The target is a Mov34/MPN/PAD-1 family protein from Pseudomonadota.

Target sequence: MTSRIFLLPDYRGRVLFDDRVLRHMYKYTQTRFWHCEAGGQLFSETPHESSVVVSVVSGPHLRDSRSRHNFVPDLTSATRDRQSQFSLGRHAVGLWHTHPEANPSPSNQDYETTWKYLEAFDGMMNGFLLVILGNYGNPFNMVVWMATTNKVDSWVKLTEA

Starting minibinder: MKLSKEKLKEALDALQKAYEKLKETVEAKKAANPDDKKKSDRYQAYIDAIDINLEDVKLLQKMLADGDADLDYIQYGVEFLLNNLAYFIKTV

A model of the two together, with the target as the first chain:
């Protein structure tokens, strides 16, 4: 199992997804027609560095609202995850979730949710990641977007190295 | 557009043949690249995915044969498998 690396915009560096983080998310890809969406948060000890390492992933949680086409996180569980990781020196740097289609795109709700996190964290990375795994995301259709402003049209799809 | 039971059966039979043919094609591509580990591993990932989808074709065929078949649910499965097939063909 190999880490994946995405290039940050404006030559700021890169985001590296740790092997264990990837394996966790791949476990929830919607490879069968009855699978429900899953999702959660992504954490890093190095959100300010030129090489941002995503080393911890959380979710899904039992109380999340999950269907074949929808994922809404349980806010209490999500807050608990952020507090726990912060106490261990890690910062939320992104959100992840799965889609049932092979070539996924963010929904308007995905943009709004990601924006709220960007606003709340005030650019620890000067942006916030949105990771979407298509139904065969290992290794094929994982897409990573970075939100850098409160305007949805200024989001950047990251290039995989 | 809702498909009849007969049309869903035709679609599943066609999907089975298409996935079987694609699997043969990818197996041949893998066999033609025995010394390229990156390509070989990539082709194996497609083969594994195709096998999962073939298993689901067979499951939907069994469900369709049931007297109380949920045709809307089966059609969702057919569309899911068709979209996957199109993706594999485009990207392999």

All structures and effects on binding described here are computed predictions, and none has been tested experimentally.

## Mutant 1

What does R42->S + F80->E do to the starting design? The mutant scores far below it, with no reliable bound pose. The binder's R42, in helix 2, only grazes target F140, whereas its F80, in helix 3, rests against target T31, R32 and F33. Replacing that ring with a charged carboxylate is the likelier problem, though the mutations are not tested separately.

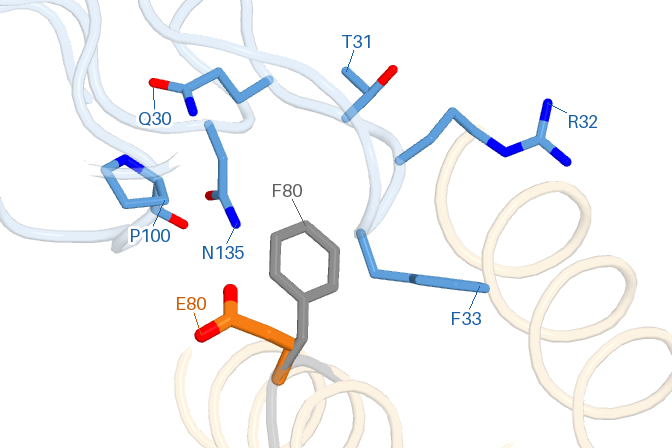
F80->E overlaid on the earlier pose near target T31, R32 and F33, with the old side chain gray, the new one orange and target residues blue. Throughout, dashed lines are the polar contacts of just the one model drawn; a bond that most other predictions lack is treated as absent in the text.

## Mutant 2

How does M1->E + F88->L fare? It ranks higher and becomes the baseline. Binder position 1 has no lasting target contact, and in helix 3 leucine leans on target Y136 as phenylalanine did. Binder Y87 also reaches Y136 now, while binder Y76 loses a hydrogen bond to target H69. These shifts do not clearly explain the gain.

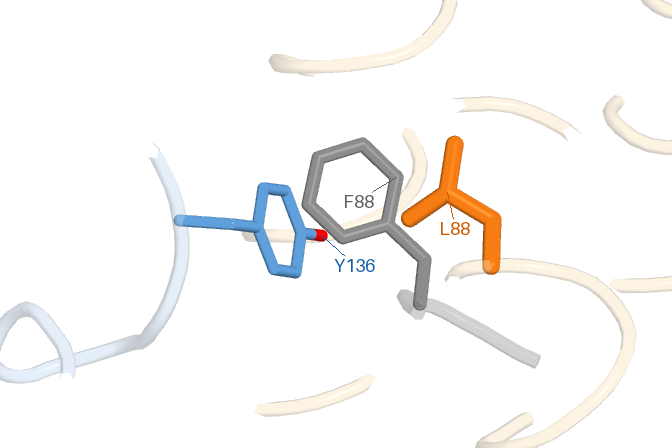
F88->L beside target Y136.

## Mutant 3

Where does Y73->F + Y87->W land? Below the baseline. Both mutations remove a hydroxyl from helix 3. Binder position 73 keeps target F33 but loses R68. At 87, tryptophan retains target A102 and Y136 but gives up N103 and tyrosine's hydrogen bond to N141. These losses may outweigh the restored bond from binder Y76 to target H69.

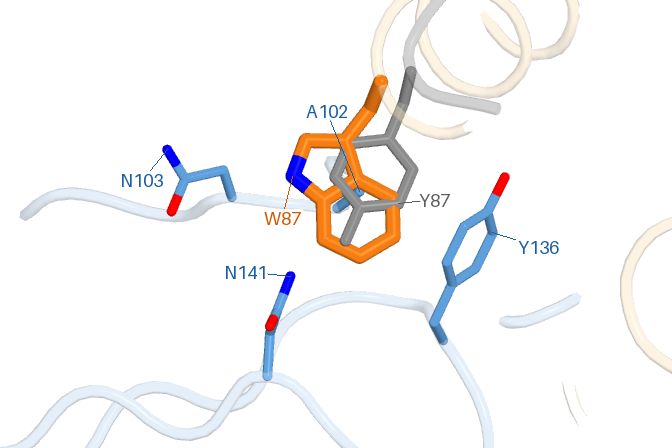
Y87->W among target A102, N103, Y136 and N141.

## Mutant 4

What comes of E55->W + G77->L + Y87->W? The mutant ranks far lower, and its placement on the target is uncertain. Binder E55, in helix 2, had formed a salt bridge with target R32, which tryptophan cannot do. Leucine may also crowd the spot where binder G77 skims target F33, and Y87's hydroxyl is again missing.

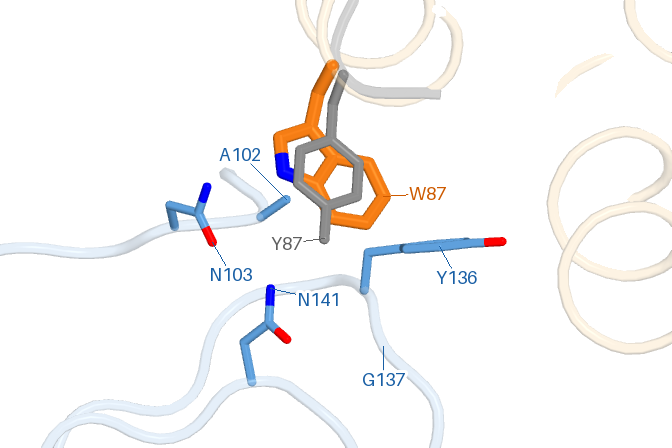
Y87->W overlaid on the earlier pose near target A102, Y136 and N141.

## Mutant 5

How about Y87->R + L88->N? This pair scores far below the baseline and yields no dependable complex. Both binder residues had lain against target Y136. Charged and polar replacements probably cover its ring less well than aromatic and aliphatic side chains do.

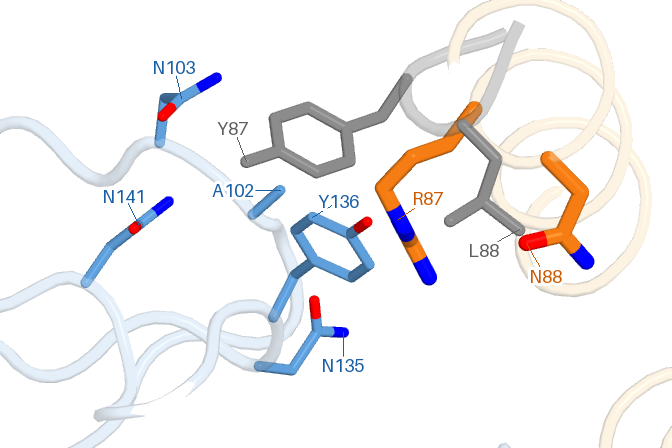
Y87->R + L88->N near target A102, Y136 and N141.

## Mutant 6

What happens with Y46->K + Y87->N? The design ranks far lower, without a convincing pose. Binder Y46, in helix 2, has no persistent target contact in the baseline, so suspicion falls on position 87. Asparagine can form hydrogen bonds, but may be too short to span target A102, Y136 and N141 as tyrosine does.

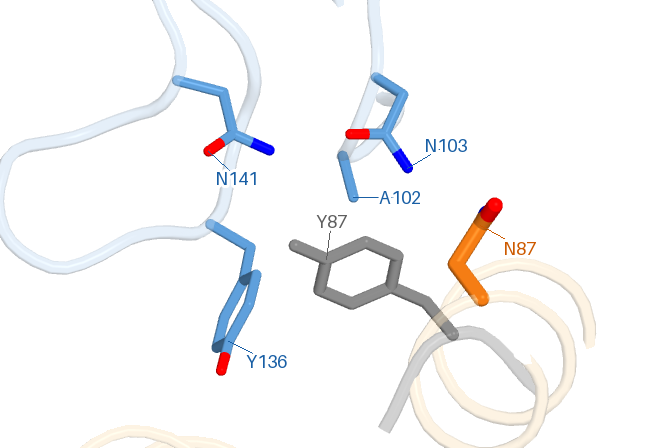
Y87->N near target A102, N103, Y136 and N141.

## Mutant 7

Does F80->Y + N84->E move the ranking? It drops far below the baseline, with no well-defined binding mode. Tyrosine adds a hydroxyl to the binder ring that sits against target T31, R32 and F33. One turn along helix 3, glutamate replaces the amide that hydrogen-bonds to target N135. Either could upset the fit.

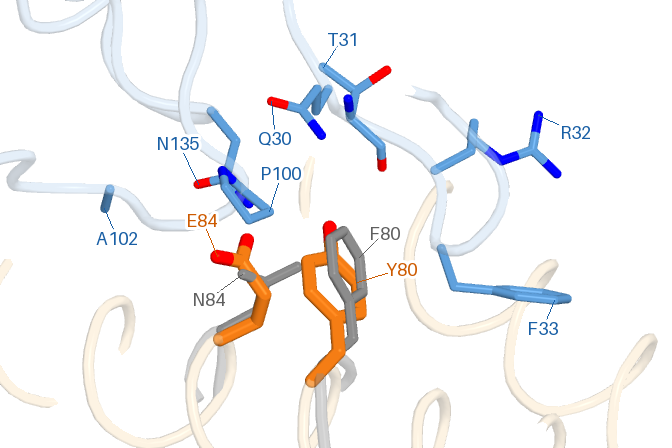
F80->Y + N84->E overlaid on the earlier pose near target F33, P100 and N135.

## Mutant 8

What follows from D56->Q + L59->K + F80->Y? The mutant scores far lower, and its pose is unresolved. In helix 2, the binder loses the charge that pairs D56 with target R32, and lysine replaces the leucine lying on target F33 and W34. With F80 altered too, the whole R32 to W34 stretch probably faces less suitable partners.

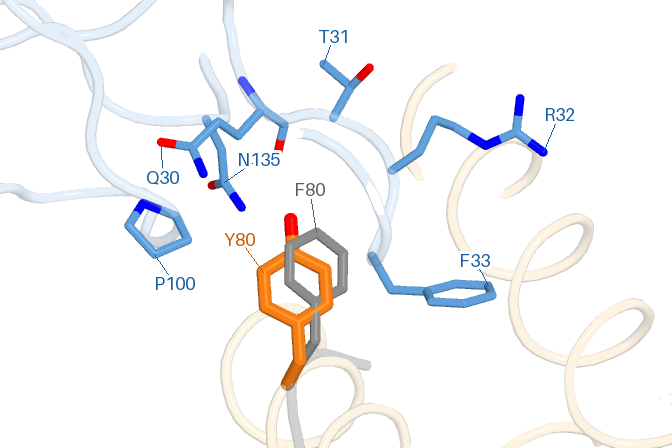
F80->Y overlaid on the earlier pose near target T31, R32 and F33.

## Mutant 9

Where does I52->T + E55->R + F80->M rank? Far below the baseline, with no trustworthy pose. All three original binder residues touch target R32. Threonine offers less nonpolar surface than isoleucine, arginine sets a like charge where the salt bridge was, and methionine lacks a flat ring. Their individual effects cannot be separated.

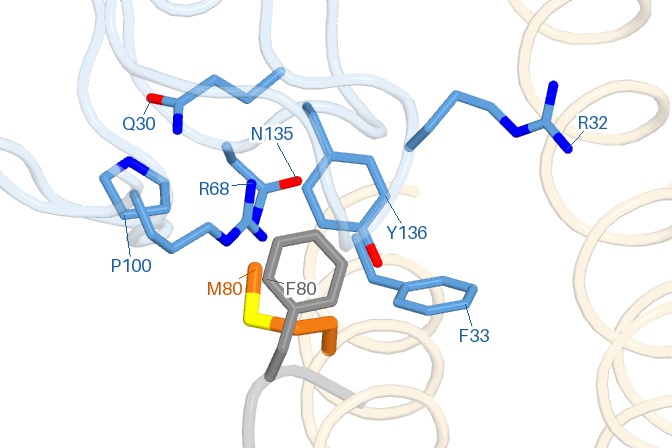
F80->M near target R32, F33 and P100.

## Mutant 10

What is the effect of D51->S + Y73->F + L81->V? The mutant scores above the baseline and replaces it. Binder positions 51 and 81 stay off the target, and F73 touches target F33 and R68 just as tyrosine did, so the contacts leave the gain unexplained. Since Y73->F is tolerated here, Y87->W looks the likelier liability in mutant 3.

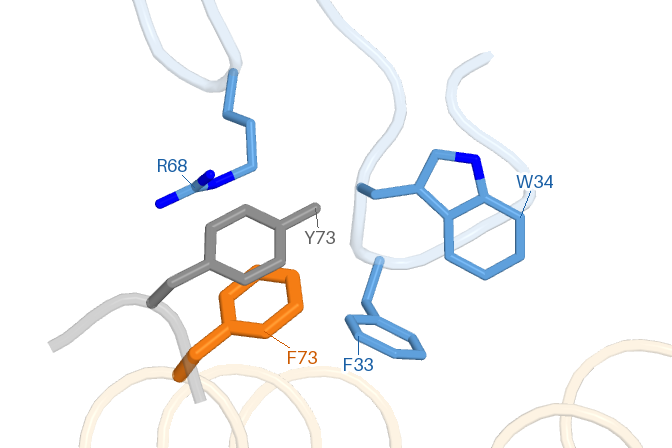
Y73->F beside target F33, W34 and R68.

## Mutant 11

How does L60->W + F80->K + N84->I compare? It ranks far lower, and no credible pose emerges. Tryptophan may be too bulky where binder L60 meets target F33. Lysine brings positive charge near target R32, replacing a ring that in this baseline also reaches P100 and N135. Isoleucine cannot supply binder N84's hydrogen bond to target N135.

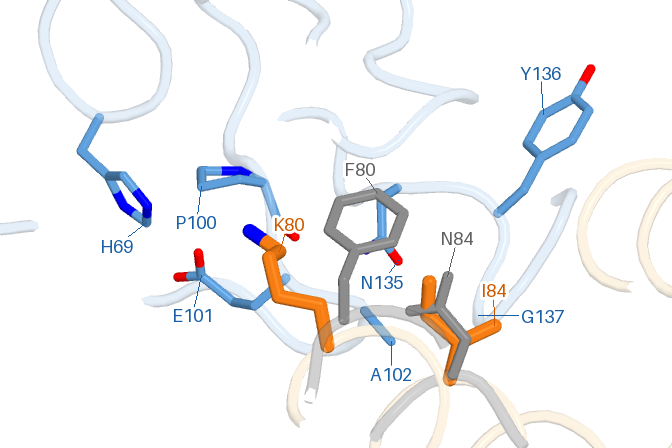
F80->K + N84->I overlaid on the earlier pose near target P100, N135 and Y136.

## Mutant 12

And N53->M + L88->H? This mutant scores below the baseline. Binder N53, in helix 2, had hydrogen-bonded to the backbone of target Y136, while methionine merely brushes target T31. Histidine touches Y136, but L88's packing and backbone hydrogen bond with target G137 disappear. Binder N84 also loses its bond to target N135, and binder D56 its packing against target R32. A looser hold on the N135 to G137 loop plausibly contributes.

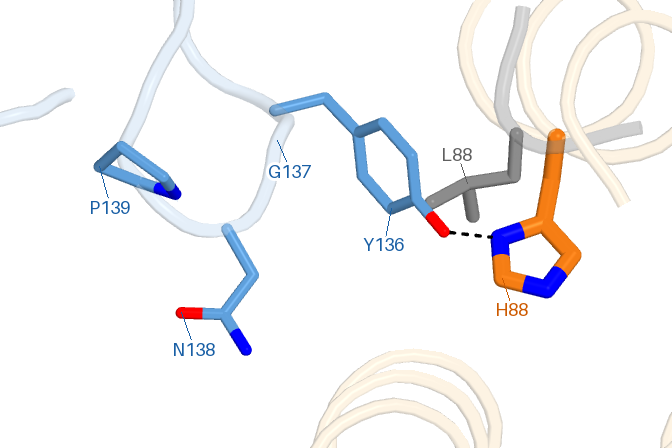
L88->H beside target Y136 and G137.

## Mutant 13

What does A45->R + E55->N + G77->F bring? A far lower rank, with the binder's position in doubt. Binder A45, in helix 2, nestles against target P139 and F140, and G77 lies close to target F33, so large replacements may not fit. Asparagine at 55 also forfeits the salt bridge to target R32.

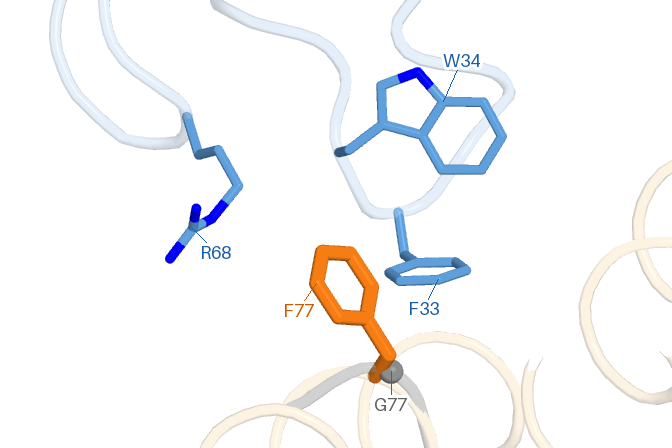
G77->F overlaid on the earlier pose near target F33, W34 and R68.

## Mutant 14

How does D56->K + F80->Y turn out? It scores far below the baseline and finds no reliable pose. Binder D56 had both paired with target R32 and accepted a hydrogen bond from the backbone of target F33. Lysine can do neither and may repel R32. Tyrosine at 80 again appears alongside another disruptive change, so its own cost is unknown.

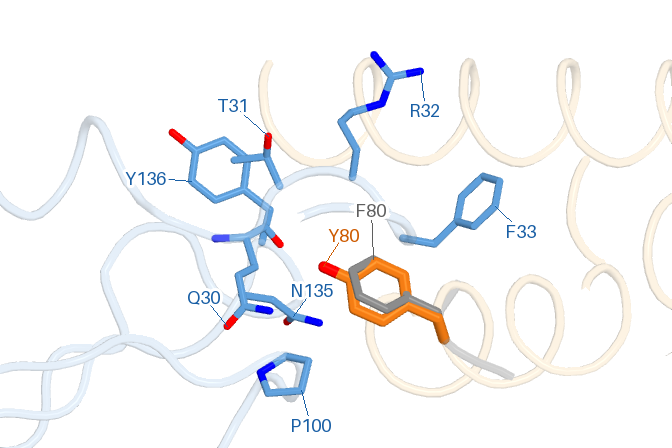
F80->Y overlaid on the earlier pose near target R32, F33 and P100.

## Mutant 15

What results from L88->F + V92->A? The mutant ranks higher and is carried forward. The binder's restored F88 lies on target Y136 in place of leucine's contacts with G137, while terminal position 92 stays clear of the target. Binder N53 and N84 gain a hydrogen bond and packing with Y136, respectively, although binder E55 loses its salt bridge to target R32 and binder Y87 leaves target N103.

Closer enclosure of Y136 may help. Yet mutant 2 improved with the opposite swap at 88, so the accompanying mutations or the surrounding sequence may matter as much.

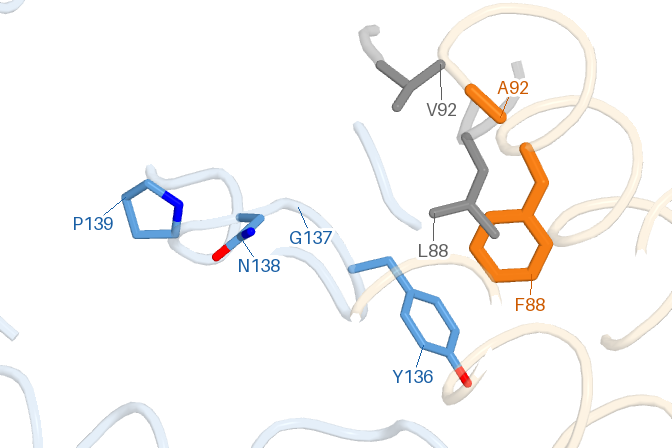
L88->F + V92->A, shown with target Y136, G137, N138 and P139.

## What the target asks of a binder

Mutant 15 is the best design overall. It carries M1->E + D51->S + Y73->F + L81->V + V92->A, scores far above the start, and has a confidently predicted interface.

Final sequence: EKLSKEKLKEALDALQKAYEKLKETVEAKKAANPDDKKKSDRYQAYIDAISINLEDVKLLQKMLADGDADLDFIQYGVEFVLNNLAYFIKTA

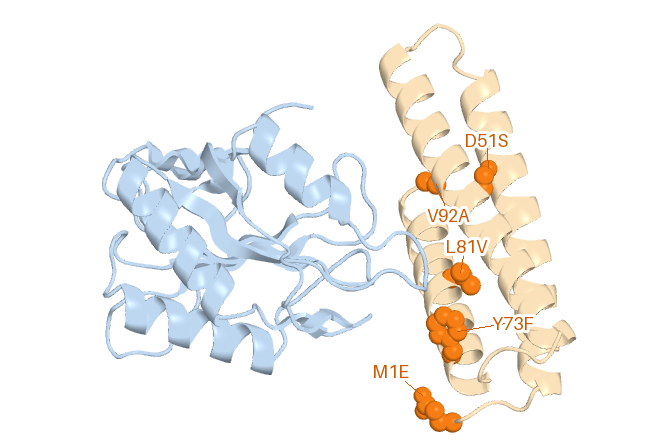
The final complex, with the target pale blue, the binder pale orange and side chains that differ from the start as orange spheres.

The predictions favor a binder whose helices 2 and 3 hold two patches of target loops. At target R32, F33 and W34, they favor an acidic binder D56 to pair with the arginine, surrounded by nonpolar I52, L59, L60 and F80, with an aromatic ring at 73. The salt bridge from binder E55 appears dispensable.

Around target N135, Y136 and N141, they favor hydrogen-bonding amides at binder 53 and 84, tyrosine at 87 for both its ring and its hydroxyl, and phenylalanine or leucine at 88.

They disfavor positive charge facing target R32, added bulk at binder 45, 60 or 77, polar replacements at 88, and any tested substitute for F80 or Y87. Because every mutant combines mutations, these preferences are inferences rather than isolated effects.